Target, the archaeal DNA-directed RNA polymerase subunit Rpo4: MIGKRVLSQEPVTLAEVKELTEAREKEGELTYEQTLTMDYCNKFAKLDKKKAEELIAEVEGLEKLSRRHAISLSDLLPSNADEIKLLFSKEHFVLSDEEISKLLDIVGKYKG

Starting antibody Fv: VH: QVQLVQSGGGLVKPGGSLRLSCAASGFNLRYSLISWIRQAPGKGLEWVSDIIALFGLIEYADFVKGRLTISRDNVKNSMYLHMNSLRVEDTAVYYCARSLQLSIVWGQGTLVTVSA VL: EIVMTQSPGTLSLSPGETATLSCRASQMVNSYSVAWYQQRRGQAPRLLIYGASNLYTDTPDRFRGSGSGTDFILTISRLEPEDFAVYYCQYPDFLGSTFGQGTKLEIK

In silico complex, binder last:
């Protein structure tokens, strides 16, 4: 229930959900469900929207990967090759060692 | 060798509960994506749940939301699907499966029968 | 939510013939995600085709997947007795999955 939100029928990052919920709060009170969403995003969104979109753009440069893959990387910021492989466990393609290394380099730019 | 062994099915009345087990050998459940998939007699496959324990990620199909929970026993390297408020339409063979890239391993399936 | 609709529901053919099975997504999908499974009676499903068109390990080359966007086809040439089974298309997501309702391929 909490997590991805579809805008224009595409998934969104936790950072974007956080920003949308914050904008709604400025327009009026949040519902109980919206308050739960805000609390979740504040706890688990690791990047602000701008940084998340920068990461997504770099990841989408890889042929096999889509926006949904990039969003997962932005939300979870995997630290090593095994974590990358785990995030792509259901994918019907295999990431090469070079692709995994590139993803770790991209993600590493955004880890504190 | 990578293997999933299932147990815990049976016959239960509507409104009842069951716990299904999925025991893993040859890999660690914490570092795996585990799916639950069911198949009613004579019917097609239905996705039930996906779990990535390392990241604390769990998703359930809408038709089971609020009635299923997942737990793990790290010592036994086992995953449990706790099924509550069971309905006749939950009658099915339940499979657990492990995915890692193109490597897919299926458990043998466990029959759950919900009947008055 | 994406729905995968398979046709026909049942296809009756003889060994040696060619089967054509259809799967339609309710909206555009990434073909890299589309898969085909075979399930023989009494067995767990088996992955045959991944990424719409790639043969999985040990899948005979008489199996061919094709299609993109909303329309995907599984073609099985020179049907063997062991090919008479139920076939499912699948659209997996990061967490979540949708299966088609299946096409039963039965011997005429």
């Amino acid at each position: 229930m909490i997590g991805k939100r579809v805008l224009s029928q595409e998934p969104v990052t936790l950072a974007e959900v956080k920003e949308l919920t914050e904008a709604r709060e400025k327009e009026g009170e949040l519902t109980y469900e919206q308050t739960l969403t805000m609390d979740y995003c504040n706890k688990f969104a690791k990047l602000d929207k701008k940084k998340a979109e920068e990461l997504i753009a770099e990841v989408e440069g890889l042929e096999k990967l889509s926006r949904r893959h990039a969003i997962s990387l932005s939300d979870l910021l995997p630290s090593n090759a095994d974590e990358i492989k785990l995030l792509f466990s259901k994918e019907h393609f295999v990431l090469s060692d070079e692709e995994i290394s590139k993803l770790l380099d991209i993600v590493g730019k955004y880890k504190g | 060798q990578v293997q999933l062994v299932q147990s815990g099915g049976g016959l239960v009345k509507p409104g009842g509960s069951l716990r299904l087990s999925c025991a893993a050998s040859g890999f660690n459940l914490r570092y795996s994506l585990i799916s639950w998939i069911r198949q009613a007699p004579g019917k097609g496959l239905e996705w039930v749940s996906d779990i990535i324990a390392l990241f604390g990620l769990i998703e359930y199909a809408d038709f089971v939301k609020g009635r299923l929970t997942i737990s793990r026993d790290n010592v036994k390297n086992s995953m449990y699907l706790h099924m509550n408020s069971l309905r006749v339409e939950d009658t099915a063979v339940y499979y657990c499966a492990r995915s890692l890239q193109l490597s897919i391993v299926w458990g043998q399936g466990t029959l759950v029968t919900v009947s008055a | 939510e994406i729905v995968m609709t398979q046709s026909p529901g049942t296809l009756s053919l003889s060994p040696g013939e060619t089967a054509t099975l259809s799967c339609r997504a309710s909206q555009m999908v990434n073909s890299y995600s589309v898969a085909w499974y075979q399930q023989r009676r009494g067995q767990a499903p088996r992955l045959l085709i991944y990424g719409a068109s790639n043969l999985y390990t040990d899948t005979p080359d008489r199996f061919r997947g094709s299609g993109s966007g909303t329309d995907f086809i599984l073609t099985i040439s020179r049907l063997e007795p062991e090919d008479f089974a139920v076939y499912y298309c699948q659209y997996p997501d990061f967490l979540g999955s949708t299966f088609g309702q299946g096409t039963k391929l039965e011997i005429k």

HC and LC mark the antibody's heavy and light chains, each numbered sequentially rather than by an antibody scheme. Everything said here about binding is inferred from computed structures, with nothing measured.

The site on Rpo4 combines helices with an adjoining loop. CDR-H2 covers a largely hydrophobic helical patch of target Leu76, Glu83, Leu86 and Leu87. In the loop, target Lys90 pairs with HC Asp50, while target His92 lies between CDR-H3 and the light chain. CDR-L3 reaches target Arg68 and Ser72.

## LC Tyr56 to Ala

Changing LC Tyr56 to Ala is predicted to be tolerated. Neither side chain at this CDR-L2 position touches the target consistently, so the ring appears dispensable. Only an improved mutant replaces the parent, our best design so far, so the starting design stays.

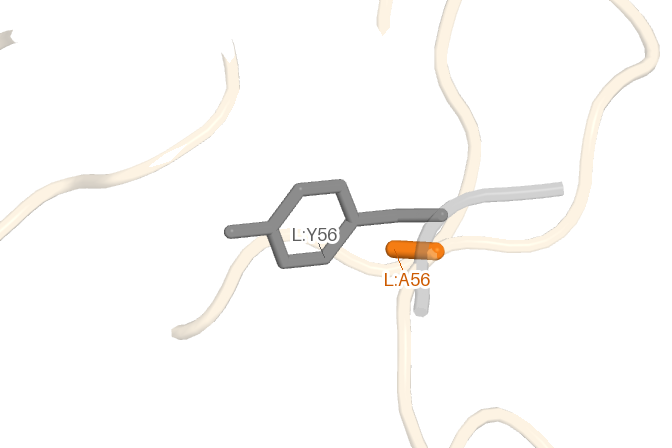
LC Tyr56 (gray) to Ala (orange), with no target residue (blue in other close-ups) near enough to draw. Here and below, any dashes link polar atoms that lie close in one sampled model; some don't hold up in repeat predictions, and the text doesn't count them.

## HC Ser103 to Asn

HC Ser103 to Asn is predicted to be neutral. Neither residue at this CDR-H3 position holds a target contact. LC Tyr32 now meets target Phe93, but without evident benefit, and the parent stands.

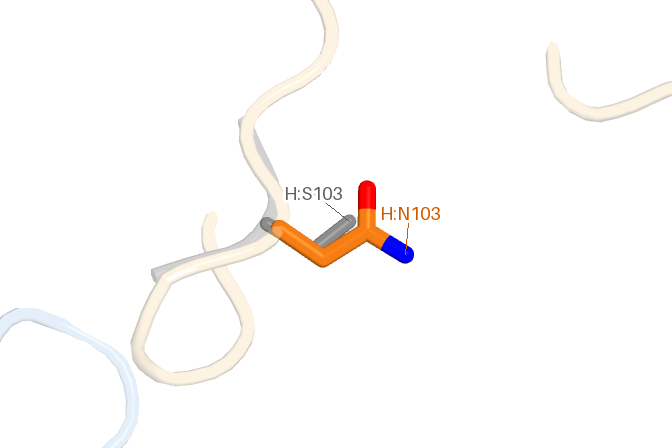
HC Ser103 to Asn, with no target residue in range.

## HC Asp50 to Lys

Mutating HC Asp50 to Lys is predicted to be severely damaging. In the parent, this CDR-H2 carboxylate forms a salt bridge with target Lys90; the mutant cannot be placed reliably on the target. The likely cause is that an attraction has become a repulsion between two positive charges.

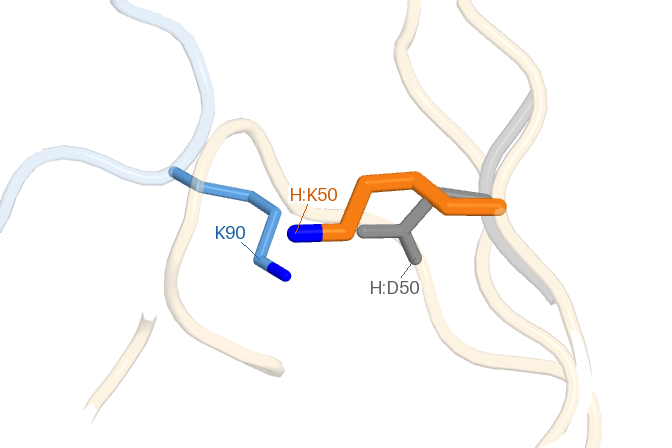
HC Asp50 to Lys, overlaid on the parent's pose beside target Lys90.

## HC Phe55 to Glu

For HC Phe55 to Glu, the predicted effect is strongly damaging. The CDR-H2 ring rests against target Leu76, Glu83, Leu86 and Leu87, and its replacement leaves no dependable binding orientation. A carboxylate is probably costly to bury among leucines, especially near another acid.

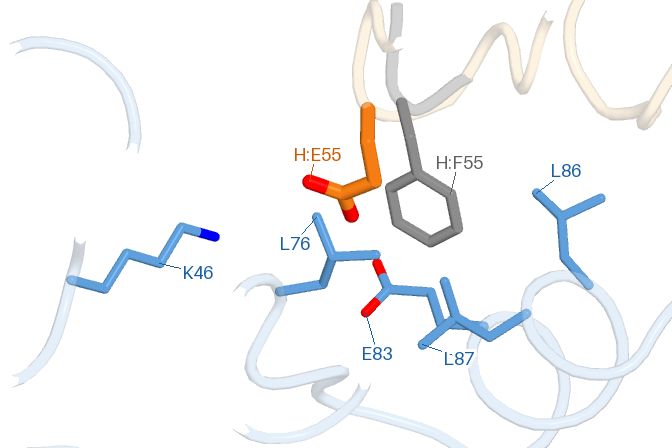
HC Phe55 to Glu, with target Lys46, Leu76, Glu83, Leu86 and Leu87.

## HC Gln101 to Thr

HC Gln101 to Thr, in CDR-H3, is predicted to be damaging. The parent makes a backbone-to-backbone hydrogen bond here with target Ser89, whereas the mutant's placement is uncertain. Threonine has the same backbone groups, but its beta-branched side chain may disfavor the conformation that aligns them.

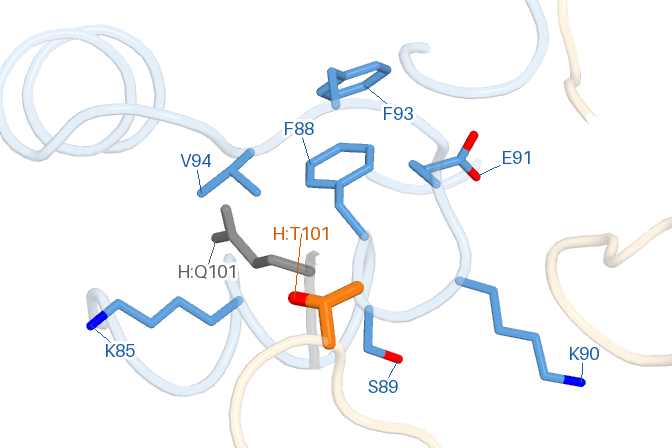
HC Gln101 to Thr, with target Ser89 and neighbors including Lys85 and Lys90.

## LC Tyr50 to Asn

The framework mutation LC Tyr50 to Asn is predicted to be tolerated. Both side chains lie against target His92, suggesting that this contact needs no aromatic ring. LC Tyr32 also reaches target Phe93, but the starting design remains the parent.

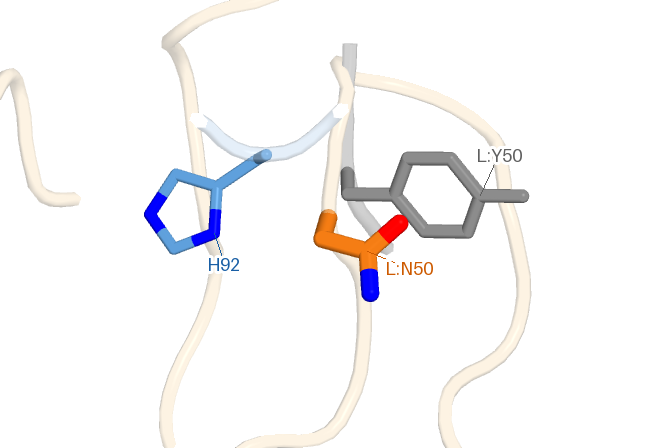
LC Tyr50 to Asn, beside target His92.

## HC Leu54 to Tyr

HC Leu54 to Tyr is predicted to be advantageous. The CDR-H2 leucine touches only target Leu86. Tyrosine keeps that contact, leans against target Glu83 and hydrogen-bonds to it. A ring tipped with a hydroxyl plausibly suits this boundary between nonpolar and charged surface. Elsewhere, LC Tyr32 gains target Phe93 and HC Leu100 loses target Lys85. This mutant becomes the parent.

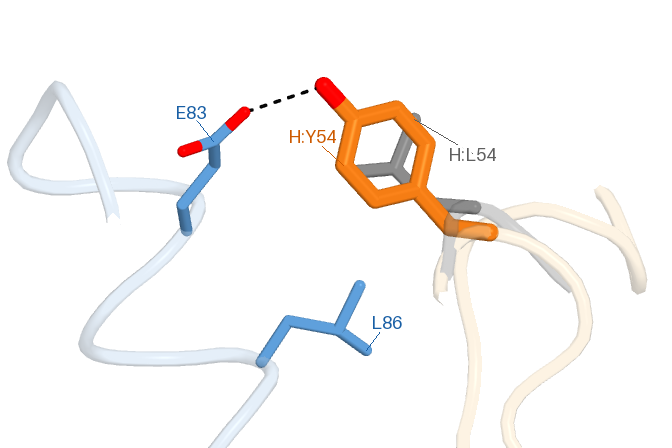
HC Leu54 to Tyr, with target Glu83 and Leu86.

## HC Tyr54 to Pro

Taking HC Tyr54 to Pro is predicted to be highly damaging. Proline still touches target Leu86 but gives up both interactions with target Glu83, and neighboring HC Phe55 loses target Leu86. Besides removing the hydroxyl, proline may distort CDR-H2 by constraining its backbone.

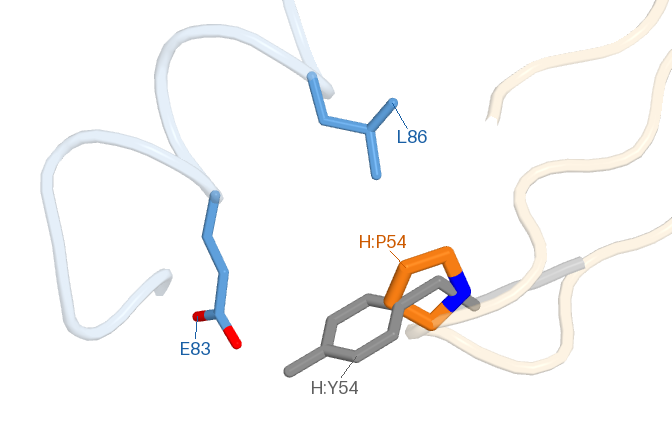
HC Tyr54 to Pro, with target Glu83 and Leu86.

## HC Phe55 to Leu

A damaging effect is predicted for HC Phe55 to Leu. Leucine retains target Leu86 and Leu87 but no longer reaches target Leu76 or Glu83. Hydrophobicity alone seems insufficient; the breadth of the ring probably matters too.

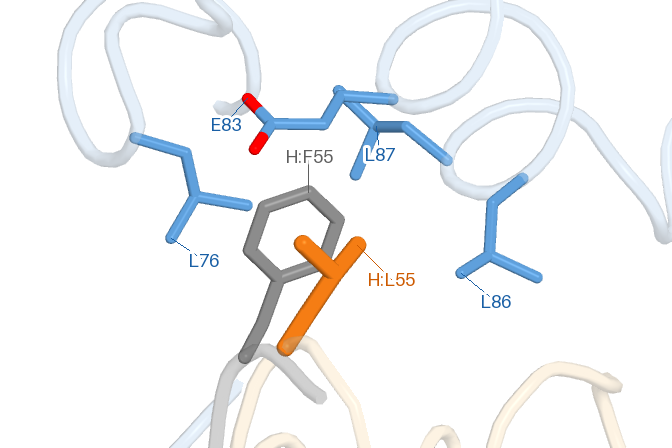
HC Phe55 to Leu, with target Leu76, Glu83, Leu86 and Leu87.

## HC Leu33 to Ala

Shortening HC Leu33 to Ala, in CDR-H1, is predicted to be advantageous. Leucine presses on target Ser89 and Lys90, whereas alanine only grazes them and target Leu86. New contacts join HC Ile52 to target Leu87, LC Gln90 to target His92, and LC Phe94 to target Val6, while CDR-L3 gives up contacts with target Lys90 and Ser72.

The interface may settle differently, though these exchanges do not clearly explain the gain. The mutation is carried forward alongside HC Tyr54.

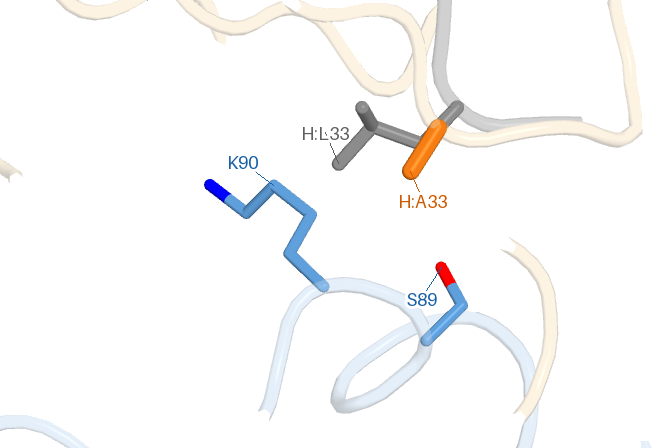
HC Leu33 to Ala, with target Ser89 and Lys90.

## HC Phe55 to Leu, with HC Ala33

In this parent, HC Phe55 to Leu is predicted to be severely damaging. Leucine now reaches the same target residues as the ring. However, HC Tyr54 loses its hydrogen bond to target Glu83, HC Ile52 loses target Leu87, and CDR-L3 contacts shift. Together, the two leucine mutants suggest that the ring helps CDR-H2 fit the whole patch.

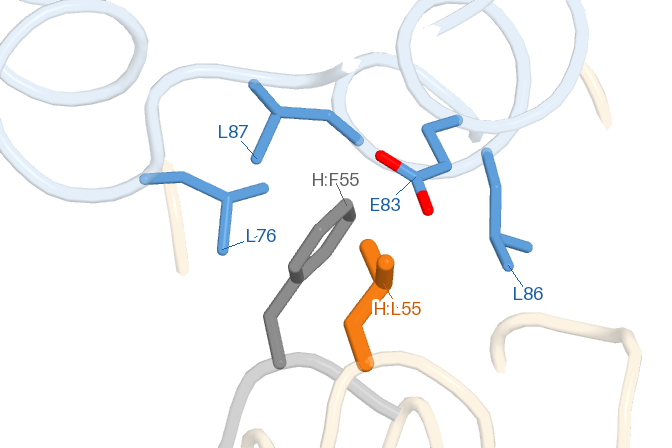
HC Phe55 to Leu, among target Leu76, Glu83, Leu86 and Leu87.

## HC Ala33 to Trp

Enlarging HC Ala33 to Trp is predicted to be tolerated. Glancing contacts give way to packing against target Leu87, Ser89 and Lys90. CDR-L3 gains hydrogen bonds to target Arg68, while HC Ile52, LC Asn30 and LC Gln90 lose contacts. Since tryptophan fares about as well as alanine, simple relief of crowding is unlikely to explain alanine's advantage over leucine. The parent keeps alanine.

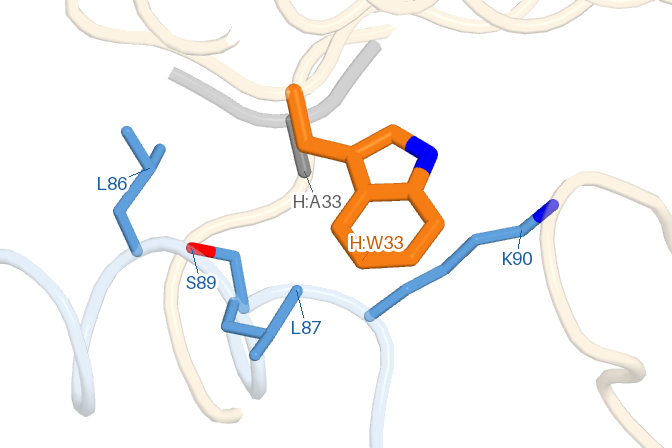
HC Ala33 to Trp, with target Leu86, Leu87, Ser89 and Lys90.

## HC Leu100 to Gln

HC Leu100 to Gln is predicted to be advantageous. Both residues at this CDR-H3 position merely brush target Ser89, so direct contact does not explain the result. HC Ser35 gains a hydrogen bond to target Lys90, while LC Phe94 loses target Val6. The benefit may be indirect, through better polar surroundings for that lysine. This mutant is the new parent.

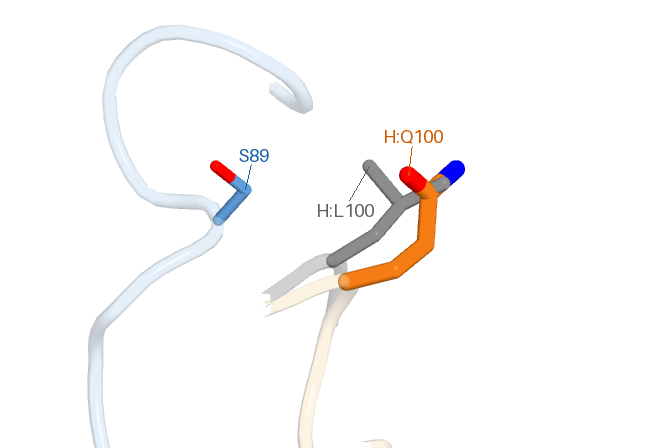
HC Leu100 to Gln, beside target Ser89.

## LC Ser33 to Gly

The prediction for LC Ser33 to Gly, in CDR-L1, is neutral. Serine skims target Glu91, His92 and Phe93; glycine hydrogen-bonds through its backbone to that histidine, and LC Asn30 bonds to target Ser66. Extra hydrogen bonds need not help, since they replace bonds to water. The parent is unchanged.

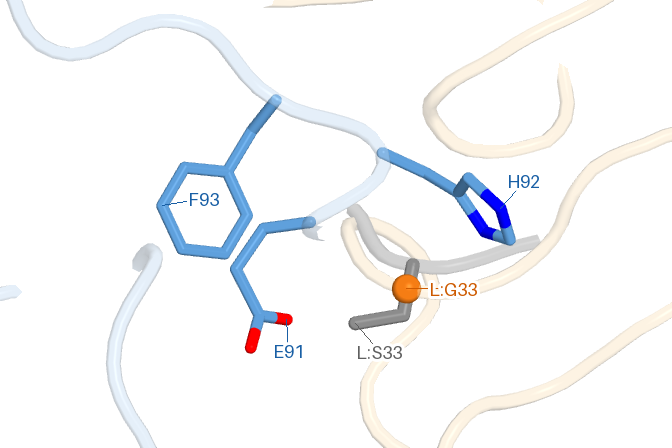
LC Ser33 to Gly, with target Glu91, His92 and Phe93.

## LC Tyr56 to Ala, revisited

LC Tyr56 to Ala is again predicted to be tolerated. The position still has no lasting target contact. CDR-L1 gains hydrogen bonds to target Ser66 and His92, while HC Ser35 loses its bond to target Lys90. The mutation is not kept.

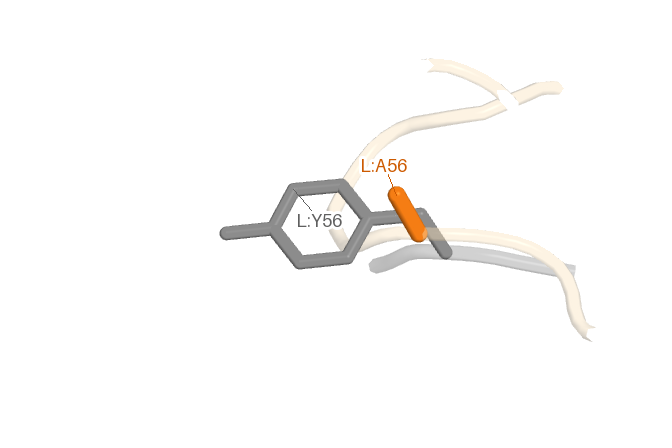
LC Tyr56 to Ala, with no target residue close enough to show.

## HC Tyr31 to Asn

Replacing HC Tyr31 with Asn is predicted to make little difference. Either CDR-H1 side chain only just reaches target Leu86, so there is probably little packing to lose. The parent stays.

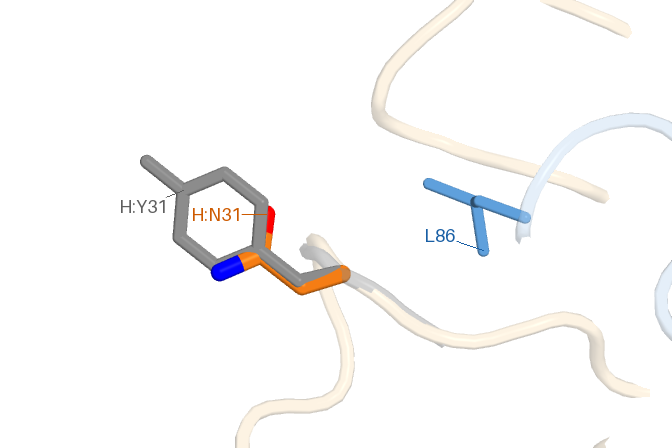
HC Tyr31 to Asn near target Leu86, with the parent overlaid on the mutant's pose.

## LC Gly51 to Pro

LC Gly51 to Pro is predicted to be strongly damaging. Both residues make only marginal contact with target His92, so the contacts offer no explanation. Glycine can adopt backbone angles forbidden to proline, and CDR-L2 may depend on that freedom.

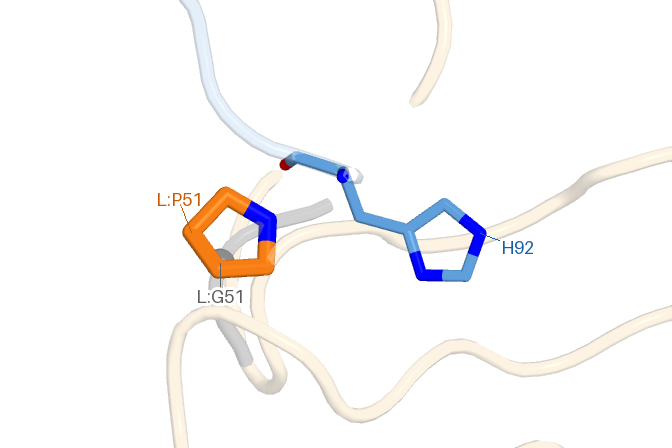
LC Gly51 to Pro, beside target His92.

## What Rpo4 wants from a binder

The best design combines HC Leu33 to Ala, HC Leu54 to Tyr and HC Leu100 to Gln. It is predicted to be far better than the starting antibody, and its interface is modelled with confidence.

Final design: VH: QVQLVQSGGGLVKPGGSLRLSCAASGFNLRYSAISWIRQAPGKGLEWVSDIIAYFGLIEYADFVKGRLTISRDNVKNSMYLHMNSLRVEDTAVYYCARSQQLSIVWGQGTLVTVSA VL: EIVMTQSPGTLSLSPGETATLSCRASQMVNSYSVAWYQQRRGQAPRLLIYGASNLYTDTPDRFRGSGSGTDFILTISRLEPEDFAVYYCQYPDFLGSTFGQGTKLEIK

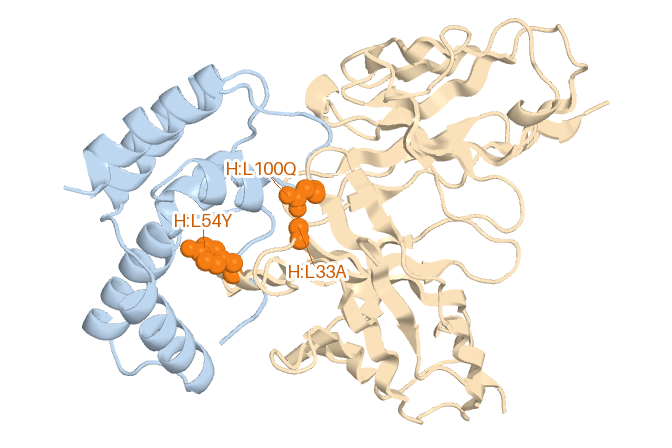
The final complex, with the target pale blue, the antibody pale orange and the mutated side chains as orange spheres.

On the helical patch, the predictions favor two aromatic residues: HC Phe55 across target Leu76, Leu86 and Leu87, and HC Tyr54 offering a hydroxyl to target Glu83. At the target loop, they favor an acid at HC 50 facing target Lys90, and glutamine over threonine at HC 101, whose backbone pairs with target Ser89. Alanine or tryptophan serves at HC 33, and glutamine is preferred to leucine at HC 100, for less certain reasons.

The final model also has HC Leu102 and several LC residues around target His92, with LC Asp93 and LC Phe94 against target Arg68, though these contacts are largely untested. There is latitude at HC 31, HC 103, LC 33, LC 50 and LC 56. The predictions argue against a positive charge at HC 50, an acidic or smaller aliphatic side chain at HC 55, and proline at HC 54 or LC 51.